The target is a gamma carbonic anhydrase family protein from Planctomycetota.

Target sequence: MLFLAHTAVVTGNVTIATGVNIWYGCVVRGDVAPVYLGTNVNLQDGVIVHCDYGFPQVIEPGVVVGHAAVLHGVRVGADTLVGIGAKLLTGTDVGPECVIAAGAVLPPGLVVPPRSVVMGVPGRVVRAATAEEVARTRTLSARYQEMARRYAAGEFPPLTLPGGSR

Starting nanobody binder, numbered sequentially along the chain: QVQLQESGGGLVQPGGSLRLSCAASGFTSGIPGMYWVRQAPEKGLEWVSTIMFWLGATYYKDSVKGRFTVSRDNAKNTLYLQMNSLKPEDAAQYYCATKDRRGHPVSDYRGQGTQVTVSS

Every structure and binding outcome here comes from computation rather than experiment.

## Variant 1: Y35→L

If you try Y35→L in the binder, what outcome for binding do you anticipate?

Result: A predicted decline. Binder Y35, in CDR1, rests against target loop residues Y53, G54 and F55. With leucine, the binder has no reliable modelled placement, which suggests that the broad aromatic ring helps seat this loop. The starting design remains the reference.

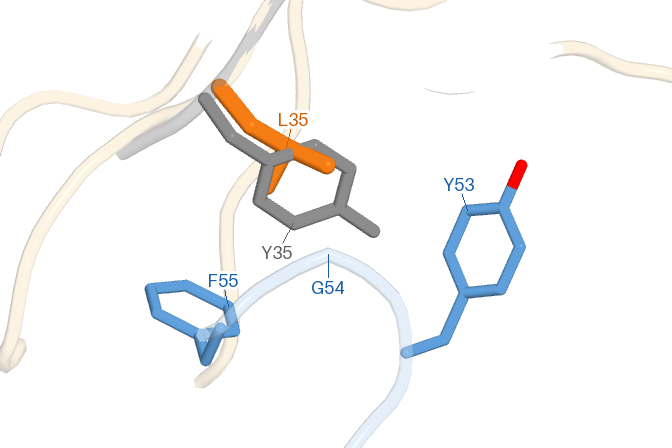
Y35→L beside target Y53, G54 and F55, with the old side chain gray, the new one orange and target residues blue. In every panel, a dashed line is a polar contact in that particular model; a bond that most other predictions lack is treated as absent in the text.

## Variant 2: P105→H

Does the P105→H variant still hold onto the target as well as before?

Result: Yes, and it is predicted to hold even better. Neither residue at this CDR3 position keeps a consistent contact with the target. Elsewhere, binder V106 meets target P108, while binder R101 leaves target G109. The benefit may be indirect, with the removal of a rigid proline letting CDR3 settle differently. H105 joins the reference.

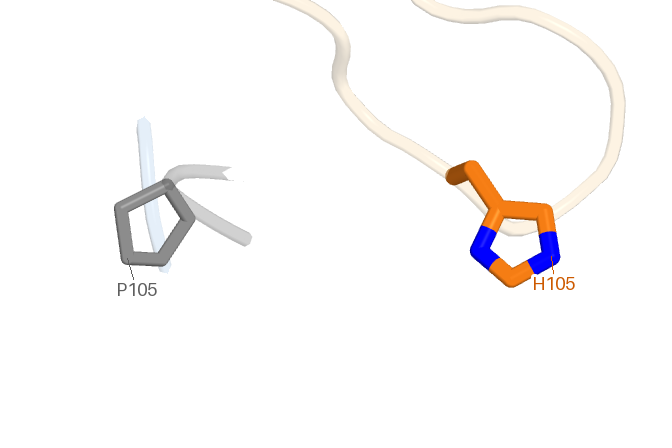
P105→H, with the old binder laid onto the new pose and no target residue near enough to draw.

## Variant 3: P32→N

Does P32→N cost us anything in binding to the target?

Result: No cost; predicted binding holds. Binder P32, in CDR1, touches target F55, V74 and G91, whereas asparagine hydrogen-bonds to the G91 backbone. Binder W54 shifts from target D93 to P113, and binder Y59 and V106 lose target Y36 and T90, respectively. Gains and losses appear to cancel, and the reference keeps P32.

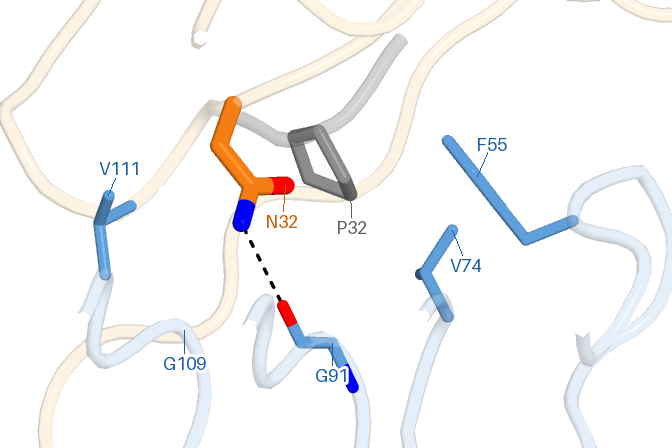
P32→N with target F55, V74, G91, G109 and V111.

## Variant 4: R101→Y

Would R101→Y be considered an affinity-maturing change?

Result: Yes, predicted affinity rises. Binder R101, in CDR3, only grazes target P108. Tyrosine hydrogen-bonds to target D52 and lies against F55, T90, G91, P108 and G109. A ring tipped with a hydroxyl seems to fill the space among these loops better than a flexible, charged chain. Meanwhile, binder W54 trades target D93 for R75 and P114, and binder V106 leaves target T90 and P108. Y101 is carried forward.

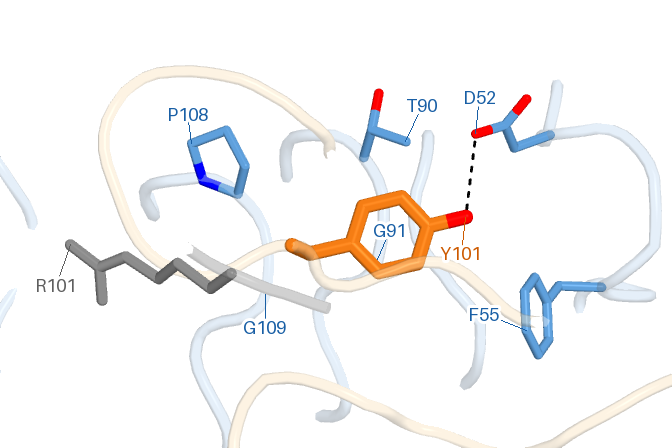
R101→Y with target D52, F55, T90, G91, P108 and G109, the old binder laid onto the new pose.

## Variant 5: H104→W

What would you expect H104→W to do to binding?

Result: Essentially no change is predicted. Binder H104, in CDR3, has no stable target contact here. Tryptophan reaches target L89, P107 and P108, and binder W47 picks up target G54. The contacts do not explain why this added surface brings no benefit. The reference keeps H104.

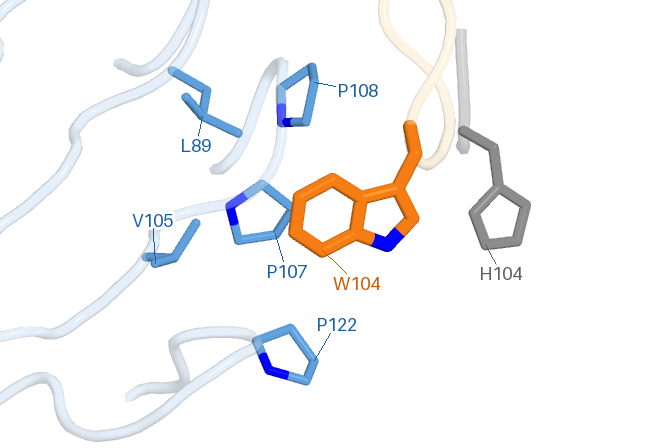
H104→W with target L89, V105, P107, P108 and P122.

## Variant 6: K99→W

With K99→W, does the binder grip the target as well as the reference does?

Result: No, it is predicted to hold on far less well. Binder K99, in CDR3, forms a salt bridge with target D52 and lies against F55. The tryptophan variant cannot be placed on the target with confidence. Losing the positive charge and adding bulk are both plausible causes. K99 stays.

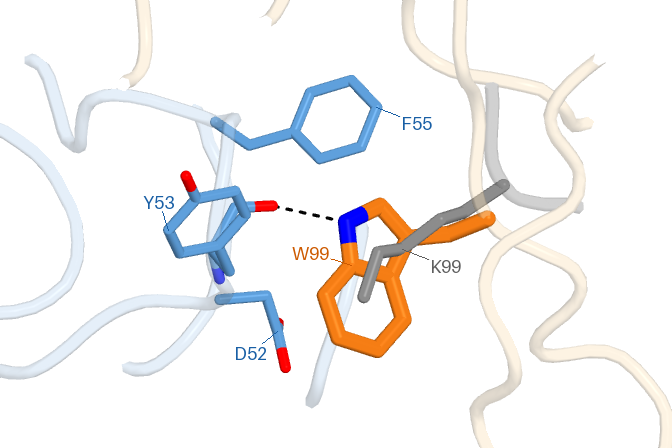
K99→W with target D52, Y53 and F55.

## Variant 7: Y101→Q

Is there a binding cost to Y101→Q?

Result: Yes, a large predicted loss. Glutamine retains only target P108, giving up the hydrogen bond to D52 and the contacts with F55, T90, G91 and G109. Shifts elsewhere, including binder W54 returning to target D93, do not compensate. Glutamine can form hydrogen bonds, but apparently lacks the reach and flat surface this site favors. The reference keeps Y101.

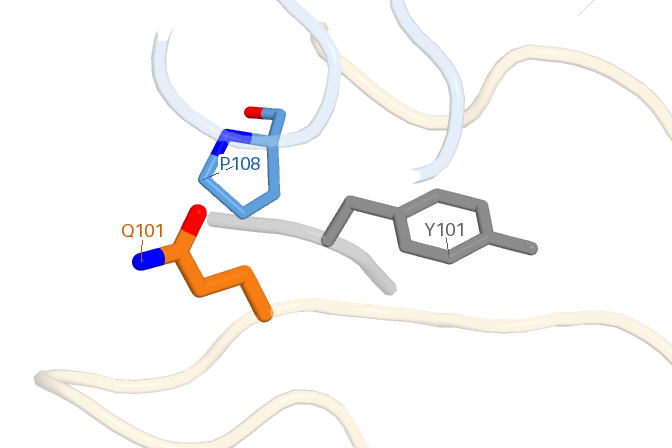
Y101→Q with target P108, the old binder laid onto the new pose.

## Variant 8: L55→T

Does L55→T count as affinity maturation?

Result: Yes, computed affinity improves. Binder L55, in CDR2, scarcely reaches target R75, while threonine settles against it. Binder W54 loses target P114. A polar side chain may suit the surroundings of a charged arginine better than a hydrophobic leucine does. T55 enters the reference.

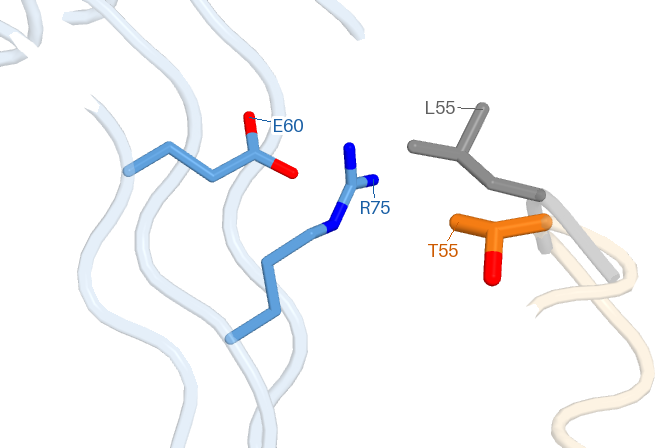
L55→T with target E60 and R75.

## Variant 9: K99→Y

If you put K99→Y into the binder, how do you expect binding to respond?

Result: A steep predicted decline. Tyrosine touches target F55 and T90, but the salt bridge to D52 disappears, as does the hydrogen bond from binder Y101 to that same aspartate. New contacts from binder W47 to target G54 and P56 do not make up for this. Since tryptophan also fares badly, the position probably needs lysine's charge and slender shape. K99 is retained.

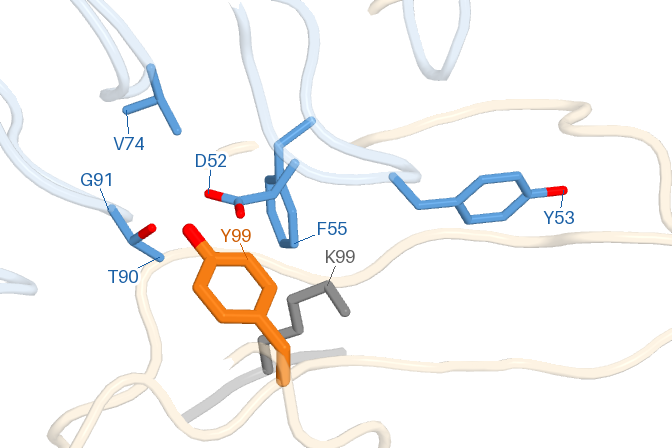
K99→Y with target D52, Y53, F55, V74, T90 and G91.

## Variant 10: G33→E

Does the G33→E variant hold the target as firmly as before?

Result: No, its predicted hold is much weaker. Binder G33, in CDR1, just brushes target F55, and glutamate leaves the modelled complex without a dependable arrangement. There may be no room for a side chain here, particularly a charged one beside a hydrophobic ring. The reference keeps G33.

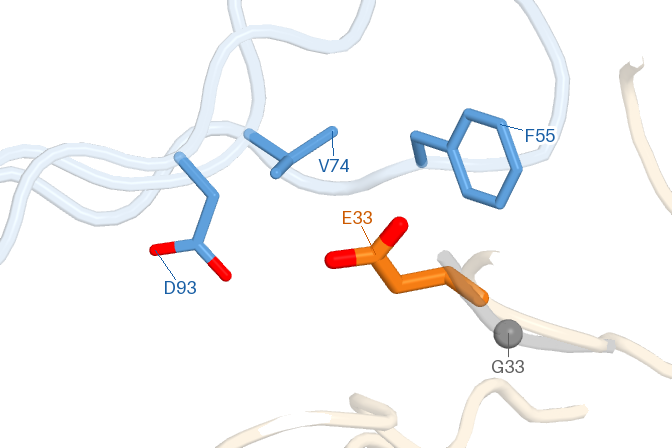
G33→E with target F55, V74 and D93.

## Variant 11: H104→M

Do we give up any binding with H104→M?

Result: No, computed binding stays about level. In the current reference, binder H104 touches target P107, while methionine makes no lasting contact. Together with the tryptophan result, this suggests a peripheral position that contributes little. H104 stays.

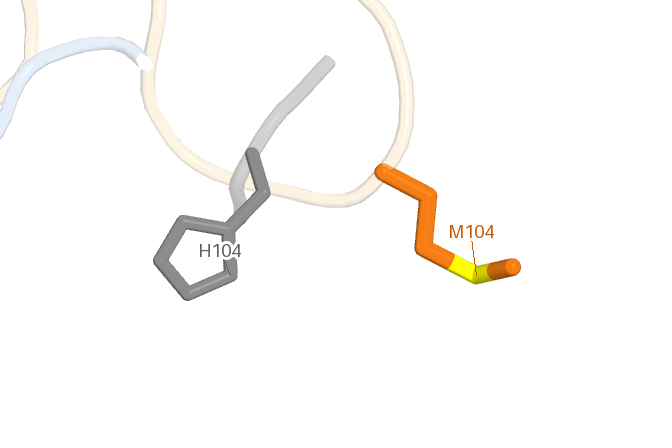
H104→M, with the old binder laid onto the new pose and no target residue close enough to show.

## Variant 12: P32→L

Would you class P32→L as an affinity-maturing mutation?

Result: No, it erodes predicted affinity. Binder P32 sits against target F55, whereas leucine meets G91 and G109. Binder W47 gains target G54 and P56, but binder Y59 loses target Y36, and the salt bridge from binder K99 to target D52 breaks. Asparagine is tolerated and spares that bridge, so the likely problem is leucine disturbing its neighbors. P32 is retained.

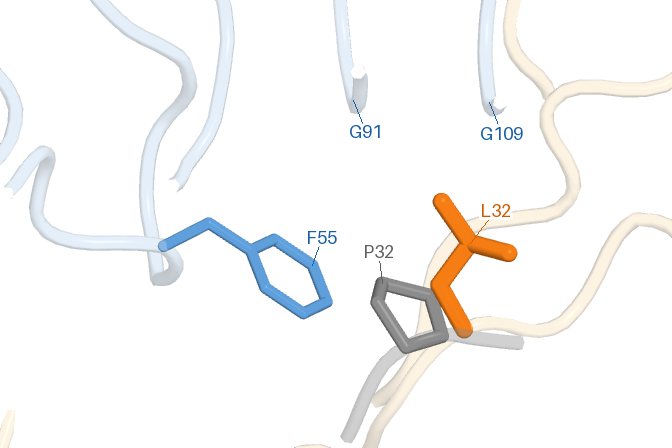
P32→L with target F55, G91 and G109.

## Variant 13: T55→Q

What outcome for binding do you anticipate from T55→Q?

Result: Essentially no predicted change. Threonine's contact with target R75 gives way to glancing contacts with E60 and R75. Binder W47 gains packing against target Y53, and binder W54 loses target V111. Polarity may therefore matter more at binder position 55 than a close fit to the arginine. The reference keeps T55.

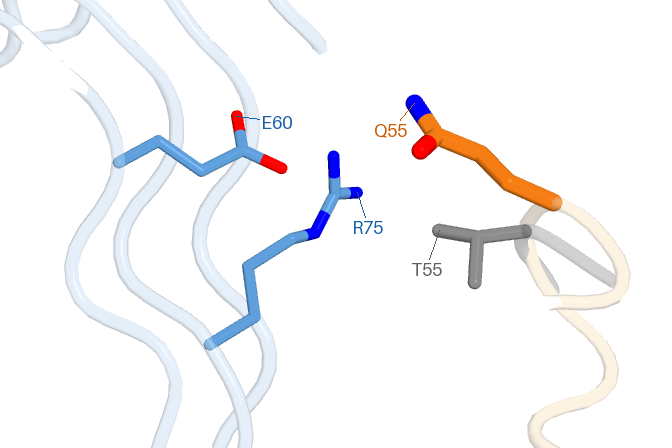
T55→Q with target E60 and R75.

## Variant 14: T50→P

Does the binder hold on just as well after T50→P?

Result: No, modelled binding is far weaker. Binder T50, in CDR2, hydrogen-bonds to the backbone of target G54 and nestles against F55 and P56. With proline, no trustworthy bound structure emerges. Proline cannot donate that hydrogen bond and may also distort the binder's backbone. T50 stays.

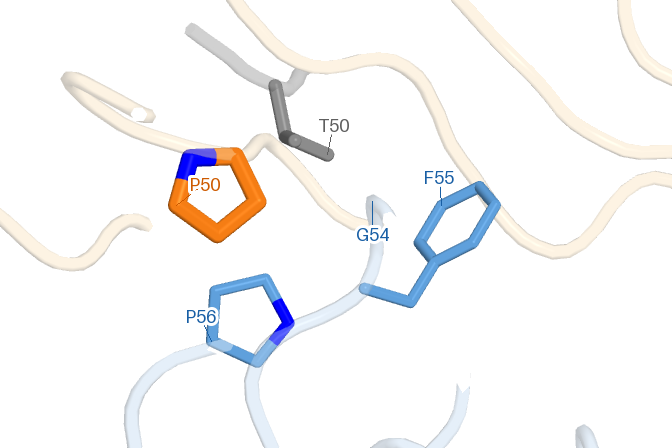
T50→P with target G54, F55 and P56.

## Variant 15: W54→R

Does W54→R cost us any binding?

Result: No, it gains predicted binding. Binder W54, in CDR2, leans on target V111. Arginine preserves that contact and adds a salt bridge to target D93. It also brings a positive charge close to target R75, but the attraction appears to outweigh the repulsion. R54 joins the reference.

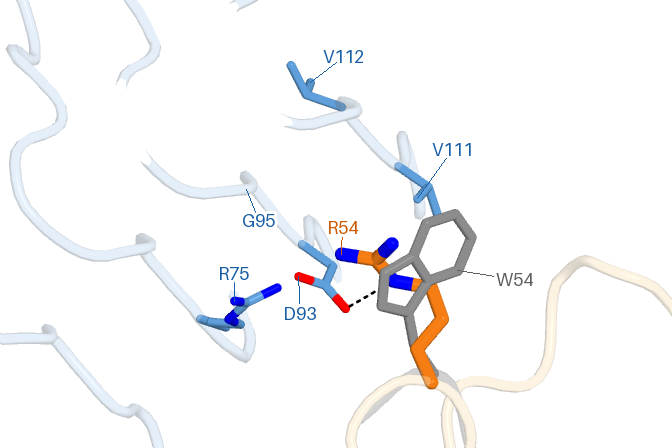
W54→R with target R75, D93, G95, V111 and V112.

## Variant 16: Y35→I

Is Y35→I an affinity-maturing change?

Result: No, predicted affinity falls. Isoleucine still touches target Y53, G54 and F55, and binder W47 gains target G54. However, binder T50 and Y101 both lose target F55, and binder T55 loses target R75. The tyrosine ring may hold the target loop where other binder residues can reach it. The reference keeps Y35.

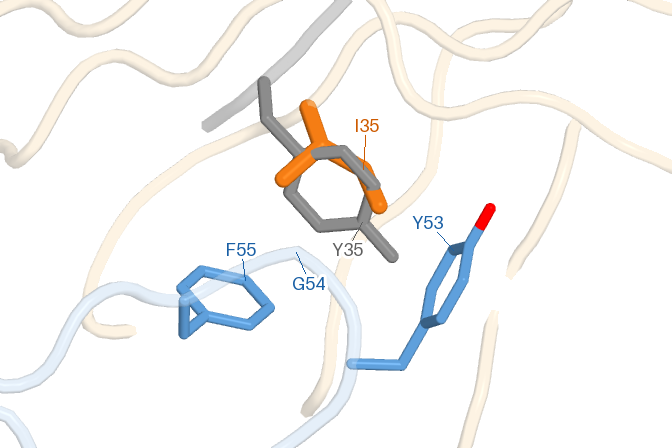
Y35→I with target Y53, G54 and F55.

## Variant 17: Y35→N

If you try Y35→N, what do you expect for binding?

Result: A large predicted decline. Asparagine touches target G54 and hydrogen-bonds to its backbone, but loses Y53 and F55. In the binder framework, V37 parts from target Y53 and W47 loses its backbone hydrogen bond to that residue. Binder T50 also leaves target F55. A small polar side chain seems to replace tyrosine's broad surface even less well than leucine or isoleucine. Y35 stays.

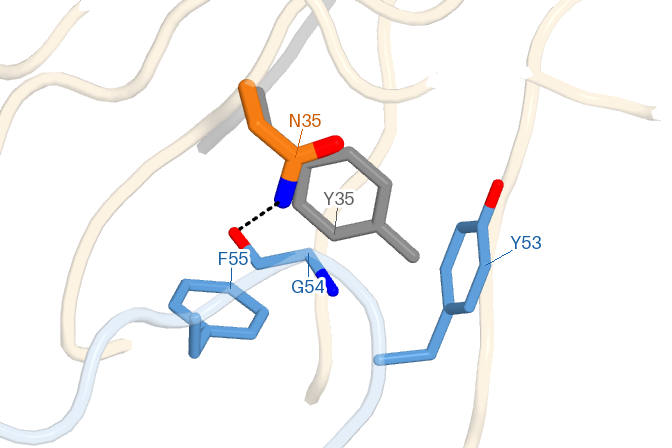
Y35→N with target Y53, G54 and F55.

## The design and its target

The best design carries W54→R/L55→T/R101→Y/P105→H. It is predicted to bind far better than the start, and its interface is modelled with confidence.

Final sequence: QVQLQESGGGLVQPGGSLRLSCAASGFTSGIPGMYWVRQAPEKGLEWVSTIMFRTGATYYKDSVKGRFTVSRDNAKNTLYLQMNSLKPEDAAQYYCATKDYRGHHVSDYRGQGTQVTVSS

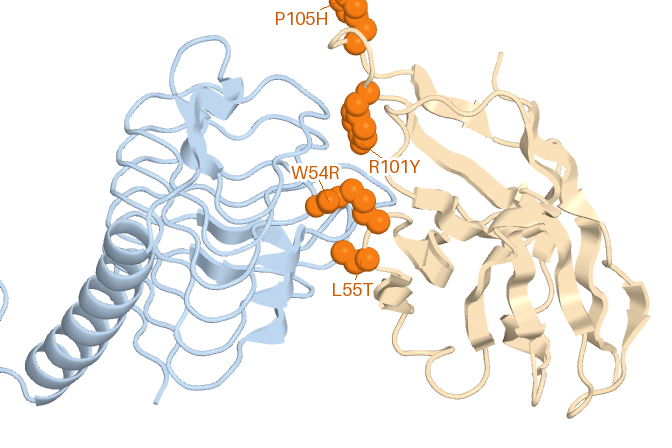
The whole final complex, with the target pale blue, the binder pale orange and side chains that differ from the start as orange spheres.

The predictions favor a binder that surrounds the target loop from D52 to P56, especially F55. On the binder, that means an aromatic ring at Y35, a small hydrogen-bond donor at T50, and a positive K99 that joins the hydroxyl of Y101 in engaging target D52. The Y101 ring also spans the neighboring target loops. Binder V37, W47, M52 and Y59 add contacts, though no variant tests them.

Around this core, the predictions favor arginine at binder position 54 to pair with target D93, a polar residue at 55, and histidine over proline at 105, probably for an indirect reason. Binder position 104 tolerates both replacements tried, and 32 accepts proline or asparagine. The binder mutations to avoid are leucine at 32, glutamate at 33, smaller nonaromatic residues at 35, proline at 50, aromatic residues at 99 and glutamine at 101.